# Minibinder design against a Bacillota pyridoxamine 5'-phosphate oxidase

The target is a pyridoxamine 5'-phosphate oxidase from Bacillota.

Target sequence: MRRKDREVTDYDAIVGIIEQCDILRIGLADGEYPYIVPLNFAYTVSGTHIDLYVHGAKAGRKYDLMRKNGRCSFEMDIPLRMECITDKKDVTMHYKCVMGTADITFLEGEEKQSAIDGILMARYEQTRDFDYNRSIVAATAVARLSVTSITAMVNSESGGAE

Starting minibinder, 84 residues: RRFSDREAARRVLRAVFRRIVFQGGPFTESFALQFLDRVMRRQLGDGAAAARLRERIRREFEEIFASLRSREDVLRYLREVLDR

A model of the two together, with the target as the first chain:
């Protein structure tokens, strides 16, 4: 970690940052350049273990690389604002971010259905009886990304009033 | 048009308690209030027109949550009160 003064080590605070994020970005190794994909996501926490859940088509470059690699890197963030630090004649961006690595498991059968109905639908905050097409479920890949390393960083306001 | 305030509150509380049961994380009021804030913003909006309803739902959530001691209690409340 290059900026130790920005690192967040409290696990409840890390989970709080994850909750505030809407977009997960995964990095998939693919030769010279990684393939980077933004995804909607949900998550669960058990003790210090975090699982991220994503879904998408059962075909295409993302799907193929996820299956081939069995692992990915990831990032999510909340950009806050730019601050000018007048006495240092400097500028900084305020943010909260989470980065890490994960192992990929594709879910099938009852485990897939449970993840859709419980974890994913709860994260999407569906409160009406949303009756989704079951044939879409068969065509949809659902993956659990079991977090293997995680780092969180916060760069927040210096505290001066404006 | 919009649902009644009681129906809206029931829907919000149901969504929040489902997050508490399925998601994990800290079992604290402060953490659960983050779910409440996001759910209310998405279902009721941020505008002044719903501000009194949001405040009432927050108070109701706080009262209910204070009476629950575990995720098992939350699951029971969800099944016996909100899903009926």
């Amino acid at each position: 970690m290059r900026r130790k003064d920005r690192e967040v080590t409290d696990y409840d605070a890390i989970v709080g940052i994850i909750e505030q994020c809407d977009i997960l970005r995964i990095g998939l190794a693919d030769g010279e350049y990684p393939y980077i994909v933004p995804l909607n996501f949900a998550y669960t926490v058990s003790g210090t273990h975090i699982d991220l859940y994503v879904h998408g088509a059962k075909a295409g470059r993302k799907y193929d690389l996820m299956r081939k690699n069995g692992r990915c890197s990831f990032e999510m963030d909340i950009p806050l604002r730019m601050e000018c630090i007048t006495d240092k004649k400097d500028v900084t961006m305020h943010y909260k971010c989470v980065m890490g690595t994960a192992d990929i498991t594709f879910l099938e059968g009852e485990e897939k259905q449970s993840a859709i109905d419980g974890i994913l639908m709860a994260r999407y905050e569906q409160t009406r009886d949303f009756d989704y097409n079951r044939s879409i479920v068969a065509a949809t890949a659902v993956a659990r990304l079991s977090v293997t390393s995680i780092t969180a960083m916060v760069n927040s306001e210096s505290g001066g009033a404006e | 048009r919009r649902f009644s305030d009681r129906e809206a509150a029931r829907r919000v509380l149901r969504a929040v308690f489902r997050r508490i049961v399925f998601q994990g994380g800290p079992f604290t009021e402060s953490f659960a209030l983050q779910f409440l804030d996001r759910v209310m913003r998405r279902q009721l909006g941020d505008g002044a027109a719903a501000a009194r309803l949001r405040e009432r739902i927050r108070r109701e959530f706080e009262e209910i949550f204070a009476s629950l001691r575990s995720r098992e209690d939350v699951l029971r409340y969800l099944r016996e009160v909100l899903d009926r």

The target site has an acidic stretch from D12 to D22, a strand carrying Y43 to V45, and a helix from D117 to R123 that leads into the E125 to D129 loop. The binder faces it mainly with its first two helices. All structures here are predicted, and each outcome comes from comparing modelled interfaces, with nothing measured. Each mutant is built on the current lead, initially the starting design.

1. The first mutant carries Q23Y and Q43T. Binder Q23, in helix 1, hydrogen-bonds to target Y43 and pairs backbones with target V45, while Q43 in helix 2 grazes target E125. Predicted affinity is far lower. No reliable pose emerges; tyrosine may fit poorly against the strand, though either replacement could be responsible.

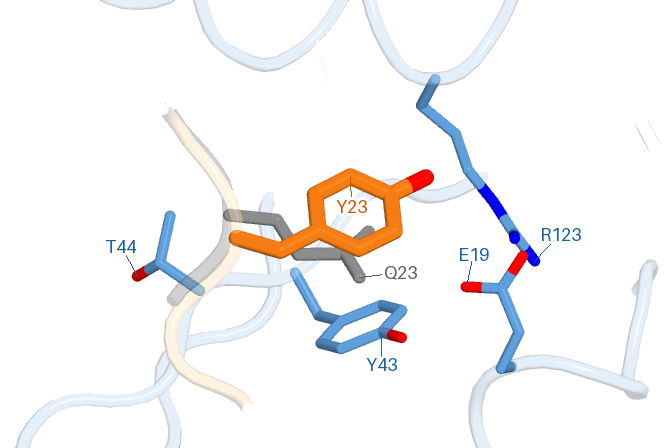
Q23Y overlaid on the earlier pose near target E19, Y43 and R123, with the old side chain gray, the new one orange and target residues blue. Here and below, any dashes link polar atoms that lie close in one sampled model; the text counts only contacts that most of the models share.

2. R19K, Q34M and A49E come together. Binder R19, in helix 1, forms salt bridges with target E19 and E125 but lies near the positive target R123. Q34 in helix 2 only brushes target G16, E19 and Q20, and A49 in helix 3 has no lasting contact. The calculation favors this mutant, which becomes the current lead. K19 hydrogen-bonds to the target backbone at A122 and R123, M34 packs against the residues glutamine only brushed, and E49 stays off the interface. Less charge repulsion and fuller packing are plausible contributors.

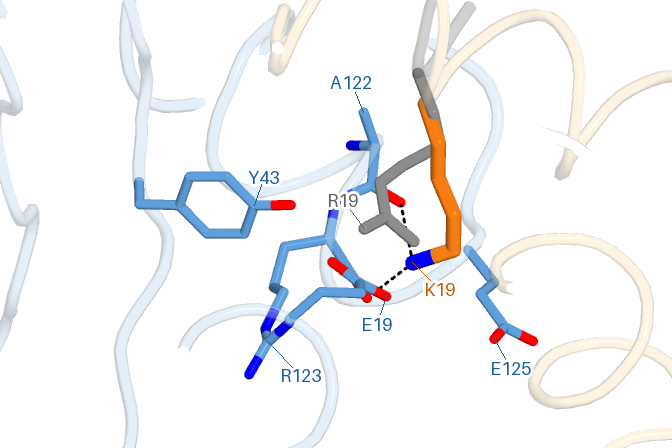
R19K among target E19, A122, R123 and E125.

3. G24L alters a binder loop glycine that skims target V45, and R42S alters a helix 2 arginine salt-bridged to target E125. The pair is predicted to bind much worse. The model cannot place the binder with confidence. Serine cannot keep the salt bridge, and leucine may strain or crowd the loop.

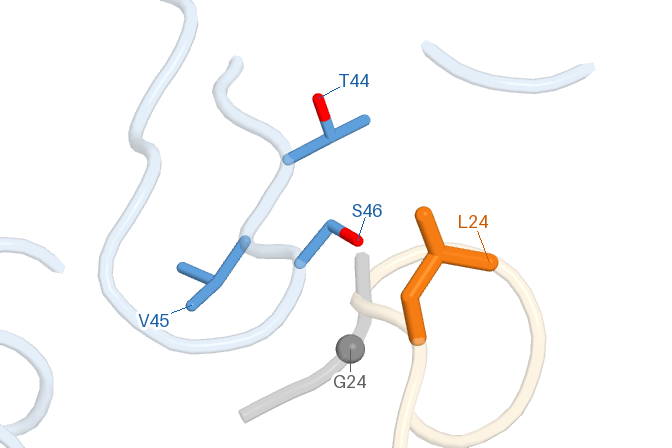
G24L overlaid on the earlier pose beside target T44, V45 and S46.

4. Next are A15I and M34L. Binder A15, in helix 1, rests against target E125, and M34 covers target G16, E19 and Q20. Predicted affinity is higher, and both replacements are kept. Each new side chain retains the same partners, while binder R14 gains a salt bridge to target D129 and binder V39 loses touch with E125. The branched side chains may fit more snugly, although the contacts do not settle this.

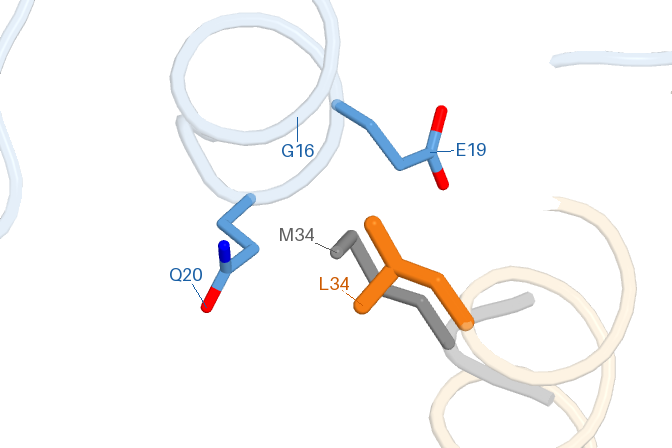
M34L against target G16, E19 and Q20.

5. This mutant combines R18K and L34F. Binder R18, in helix 1, hydrogen-bonds to the target backbone at D117 and Q126 and leans on T127; binder L34 lies over target G16, E19 and Q20. The result is a much poorer predicted binder. K18 keeps the Q126 bond but loses D117, settling against target M121 and A122. F34 keeps leucine's partners, while binder K19 and R38 lose bonds to the target backbone. Lysine probably cannot bridge the two sites as arginine does, and the ring may also displace helix 2.

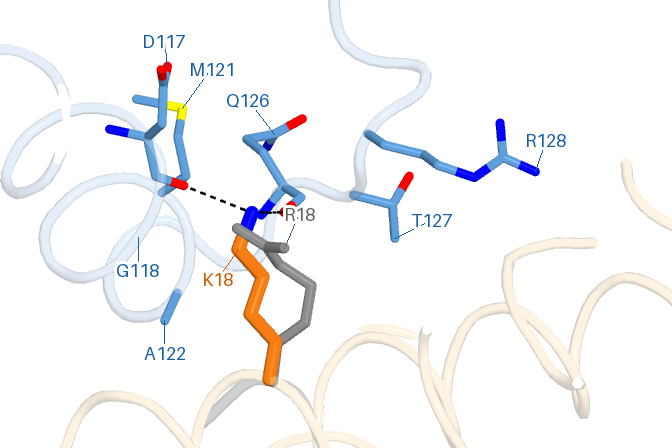
R18K with target D117, M121, A122, Q126 and T127.

6. F22Y changes a helix 1 ring lying on target G118 and A122, and F35I changes a helix 2 ring touching target E19. This mutant is predicted to bind better and takes over as the current lead. Both positions keep their partners, while binder P26 now reaches target V15 and binder F31 reaches target E19. The smaller I35 may let the binder sit closer, but its effect cannot be separated from that of Y22.

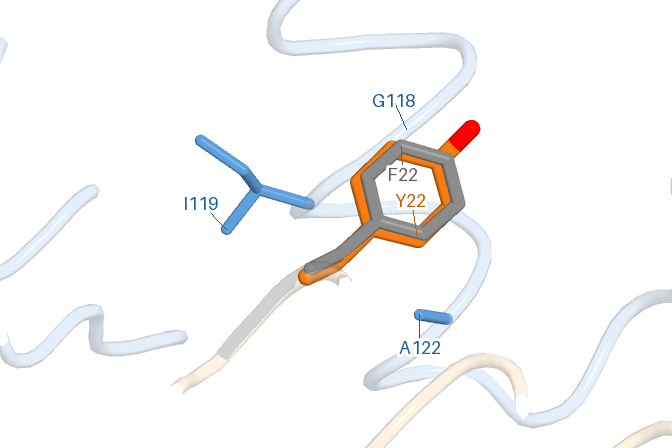
F22Y over target G118, I119 and A122.

7. K19R is paired with D83N. Binder K19 bonds to the target backbone at A122 and R123 and forms a salt bridge with E125. D83, near the binder's C terminus, holds target R128 through a salt bridge and a backbone hydrogen bond. The calculation disfavors the mutant. R19 pairs with target E19 but gives up the backbone bonds and again sits near R123, and N83 has no steady contact. This agrees with mutant 2 in suggesting that lysine suits position 19, though losing R128 may matter too.

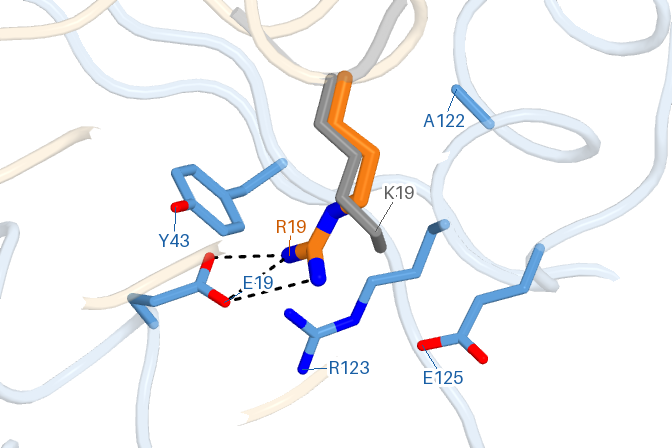
K19R among target E19, A122, R123 and E125.

8. Here G24L accompanies R38K. Binder G24 lightly touches target V45. R38, in helix 2, forms salt bridges with target E19 and D22 and bonds to the target backbone at E19 and Q20. Predicted affinity drops sharply. There is no dependable pose to inspect. Lysine keeps the charge but may not sustain arginine's hydrogen-bond network, and G24L, shared with mutant 3, could itself explain the loss.

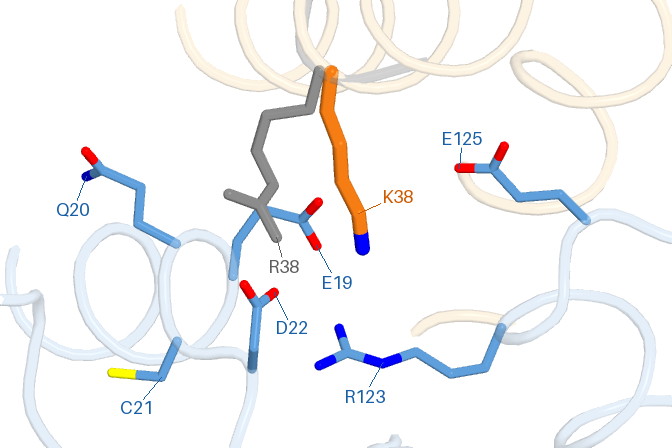
R38K overlaid on the earlier pose near target E19, Q20 and D22.

9. The replacements are Q23G, R38M and R42V. In the current lead, Q23 bonds to target E19, Y43 and V45, R38 pairs with target E19 and D22, and R42 pairs with target E125. The calculation strongly disfavors the combination. It finds no convincing binding mode, plausibly because polar links to the acidic surface disappear from both helices at once.

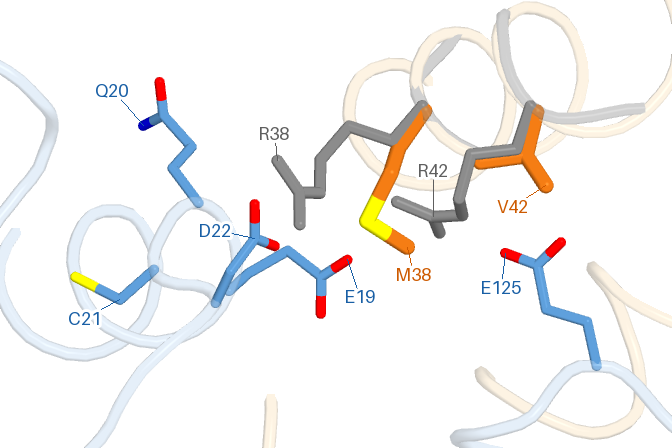
R38M and R42V overlaid on the earlier pose near target E19, D22 and E125.

10. V39L and R42I alter helix 2 residues that both contact target E125, R42 through a salt bridge. This mutant is predicted to bind far worse. Its placement is uncertain, but surrounding a carboxylate with hydrocarbon while removing a positive partner is likely to be costly.

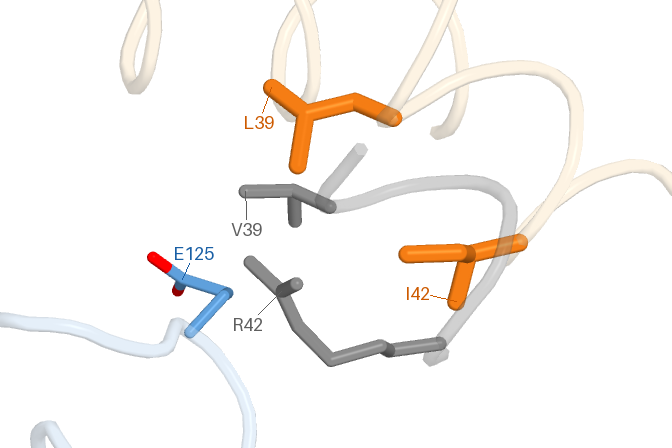
R42I and V39L beside target E125.

11. Y22H and L34Y change the binder residues covering target G118 and A122, and target G16, E19 and Q20, respectively. Predicted affinity is much lower. The model gives no trustworthy arrangement. Histidine may cover its patch less well than a larger ring, and tyrosine may be too bulky at position 34, as phenylalanine may be in mutant 5.

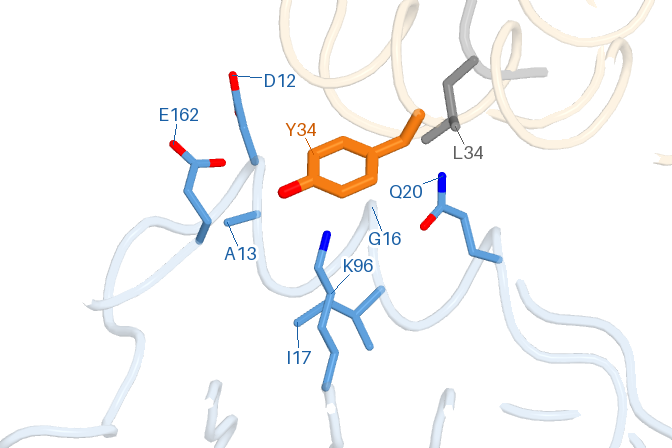
L34Y near target D12, G16 and Q20.

12. P26M comes with R42N. Binder P26, in the loop after helix 1, sits against target D12 and V15, and R42 pairs with target E125. The mutant is a far poorer predicted binder. M26 retains only D12, N42 has no stable contact, and binder K19 loses its bond to target A122 and its packing against E125. Both a looser loop and a weakened hold on E125 could contribute.

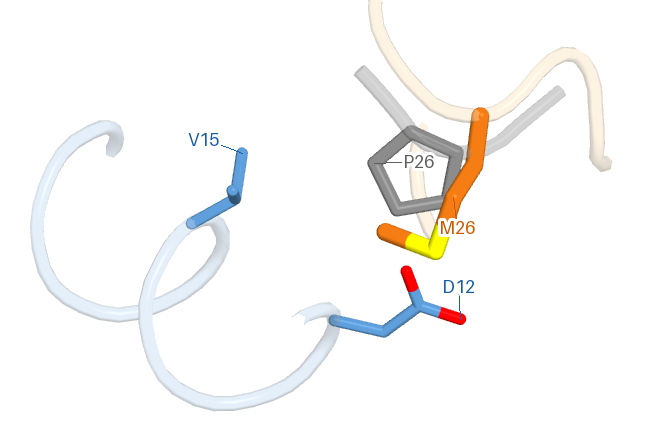
P26M beside target D12 and V15.

13. This mutant carries I15K, Y22H and R42Y. Binder I15 and R42 both contact target E125, while Y22 lies on target G118 and A122. It is heavily disfavored by the calculation. K15, H22 and Y42 merely graze target T127, T44 and D22, respectively, and binder R18 loses its backbone bonds. The binder appears to shift, with the new lysine failing to stand in for R42 at E125.

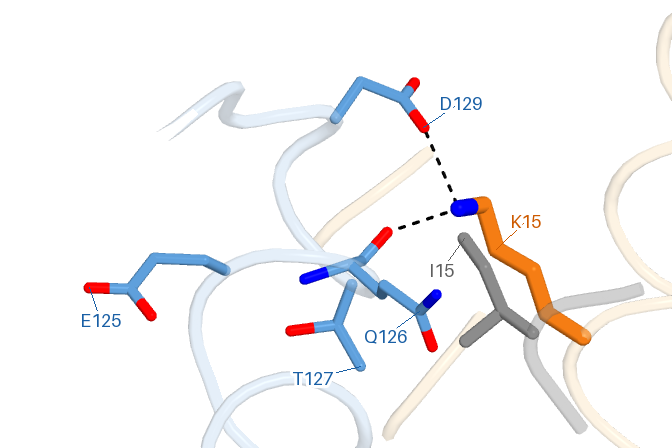
I15K near target E125, T127 and D129.

14. K19E and Q23R both fall in helix 1. Binder K19 engages target A122, R123 and E125, and Q23 bonds to target E19, Y43 and V45. Predicted binding is much worse. No pose is well supported. Glutamate at 19 probably repels the target's nearby acids, and arginine at 23 may be too long for glutamine's place.

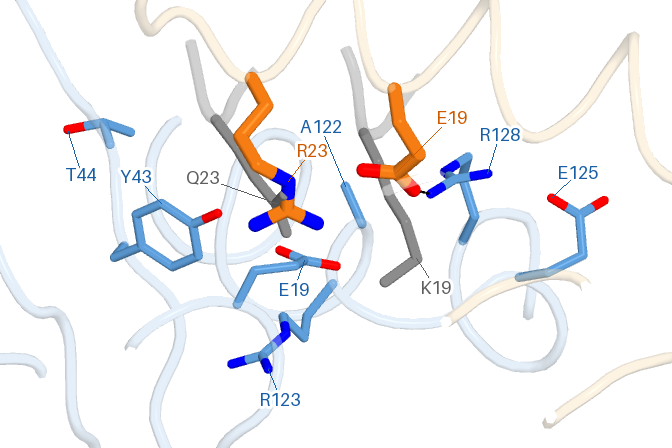
Q23R and K19E among target E19, Y43, R123 and E125.

15. R11Y replaces a helix 1 residue that skims target E125 and T127, and D83E lengthens the binder's partner for target R128. Predicted affinity is essentially unchanged, and the current lead stays. Y11 only brushes E125, and E83 makes no persistent contact. The R128 salt bridge therefore seems dispensable, which points toward K19R as the likelier cause in mutant 7.

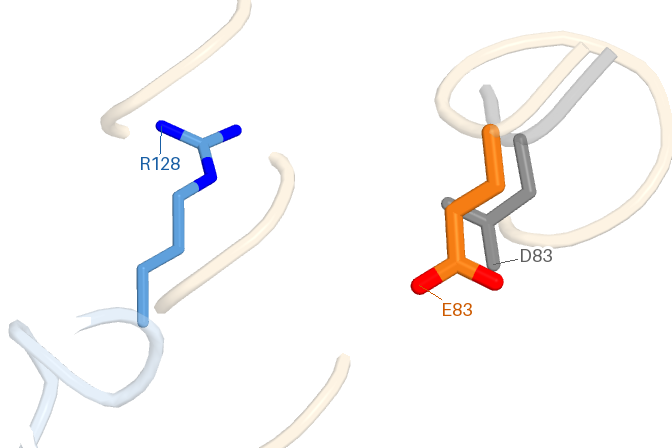
D83E beside target R128.

16. R14K is combined with Q23Y. Binder R14, in helix 1, rests on target T127 near the positive R128, and Q23 bonds to target E19, Y43 and V45. The mutant is predicted to bind far worse. As in mutant 1, no reliable pose is found, so the shared Q23Y is the main suspect, although it is never tested alone.

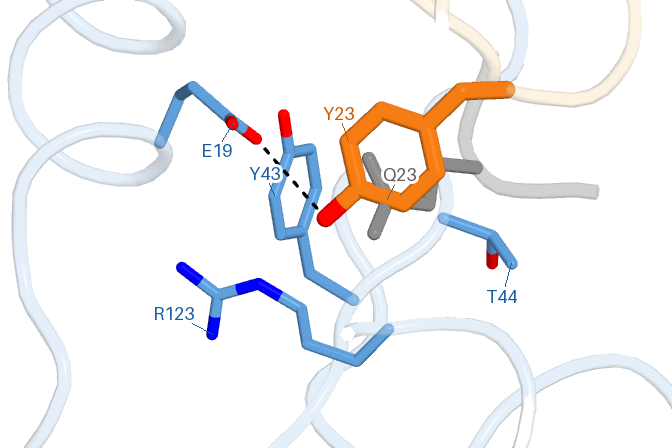
Q23Y near target E19, Y43, T44 and R123.

The best design is mutant 6, a far better predicted binder than the start, with a confidently modelled interface. It carries A15I, R19K, F22Y, Q34L, F35I and A49E.

Final sequence: RRFSDREAARRVLRIVFRKIVYQGGPFTESFALLILDRVMRRQLGDGAEAARLRERIRREFEEIFASLRSREDVLRYLREVLDR

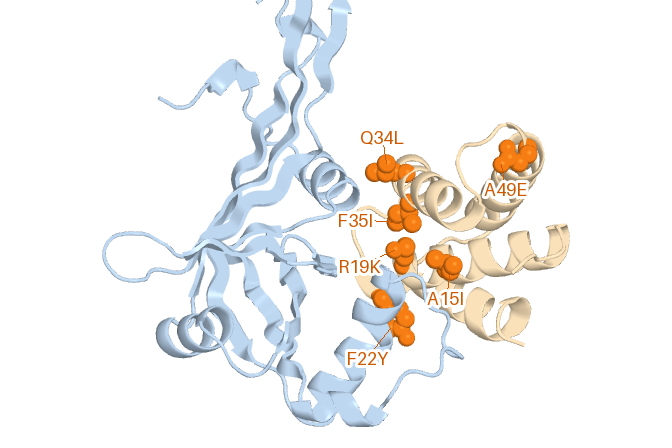
The final complex, with the target pale blue, the binder pale orange and side chains that differ from the start as orange spheres.

Because the replacements come in groups, preferences at single positions are inferences. The predictions favor positive binder side chains facing the target's acids: R38 at target E19 and D22, and K19 and R42 at target E125. They also favor hydrogen bonds to the target backbone, from arginine at 18, lysine at 19 and the main chain of Q23, whose side chain reaches target Y43.

Around this polar core, the favored binder packs with isoleucine at 15 and 35, leucine at 34, tyrosine at 22, proline at 26 and the unvaried F31. Positions 11 and 83 appear tolerant. The predictions argue against removing R42 or R38, replacing Q23, shortening R18, or placing an acid at 19, histidine at 22, leucine at 24 or an aromatic ring at 34.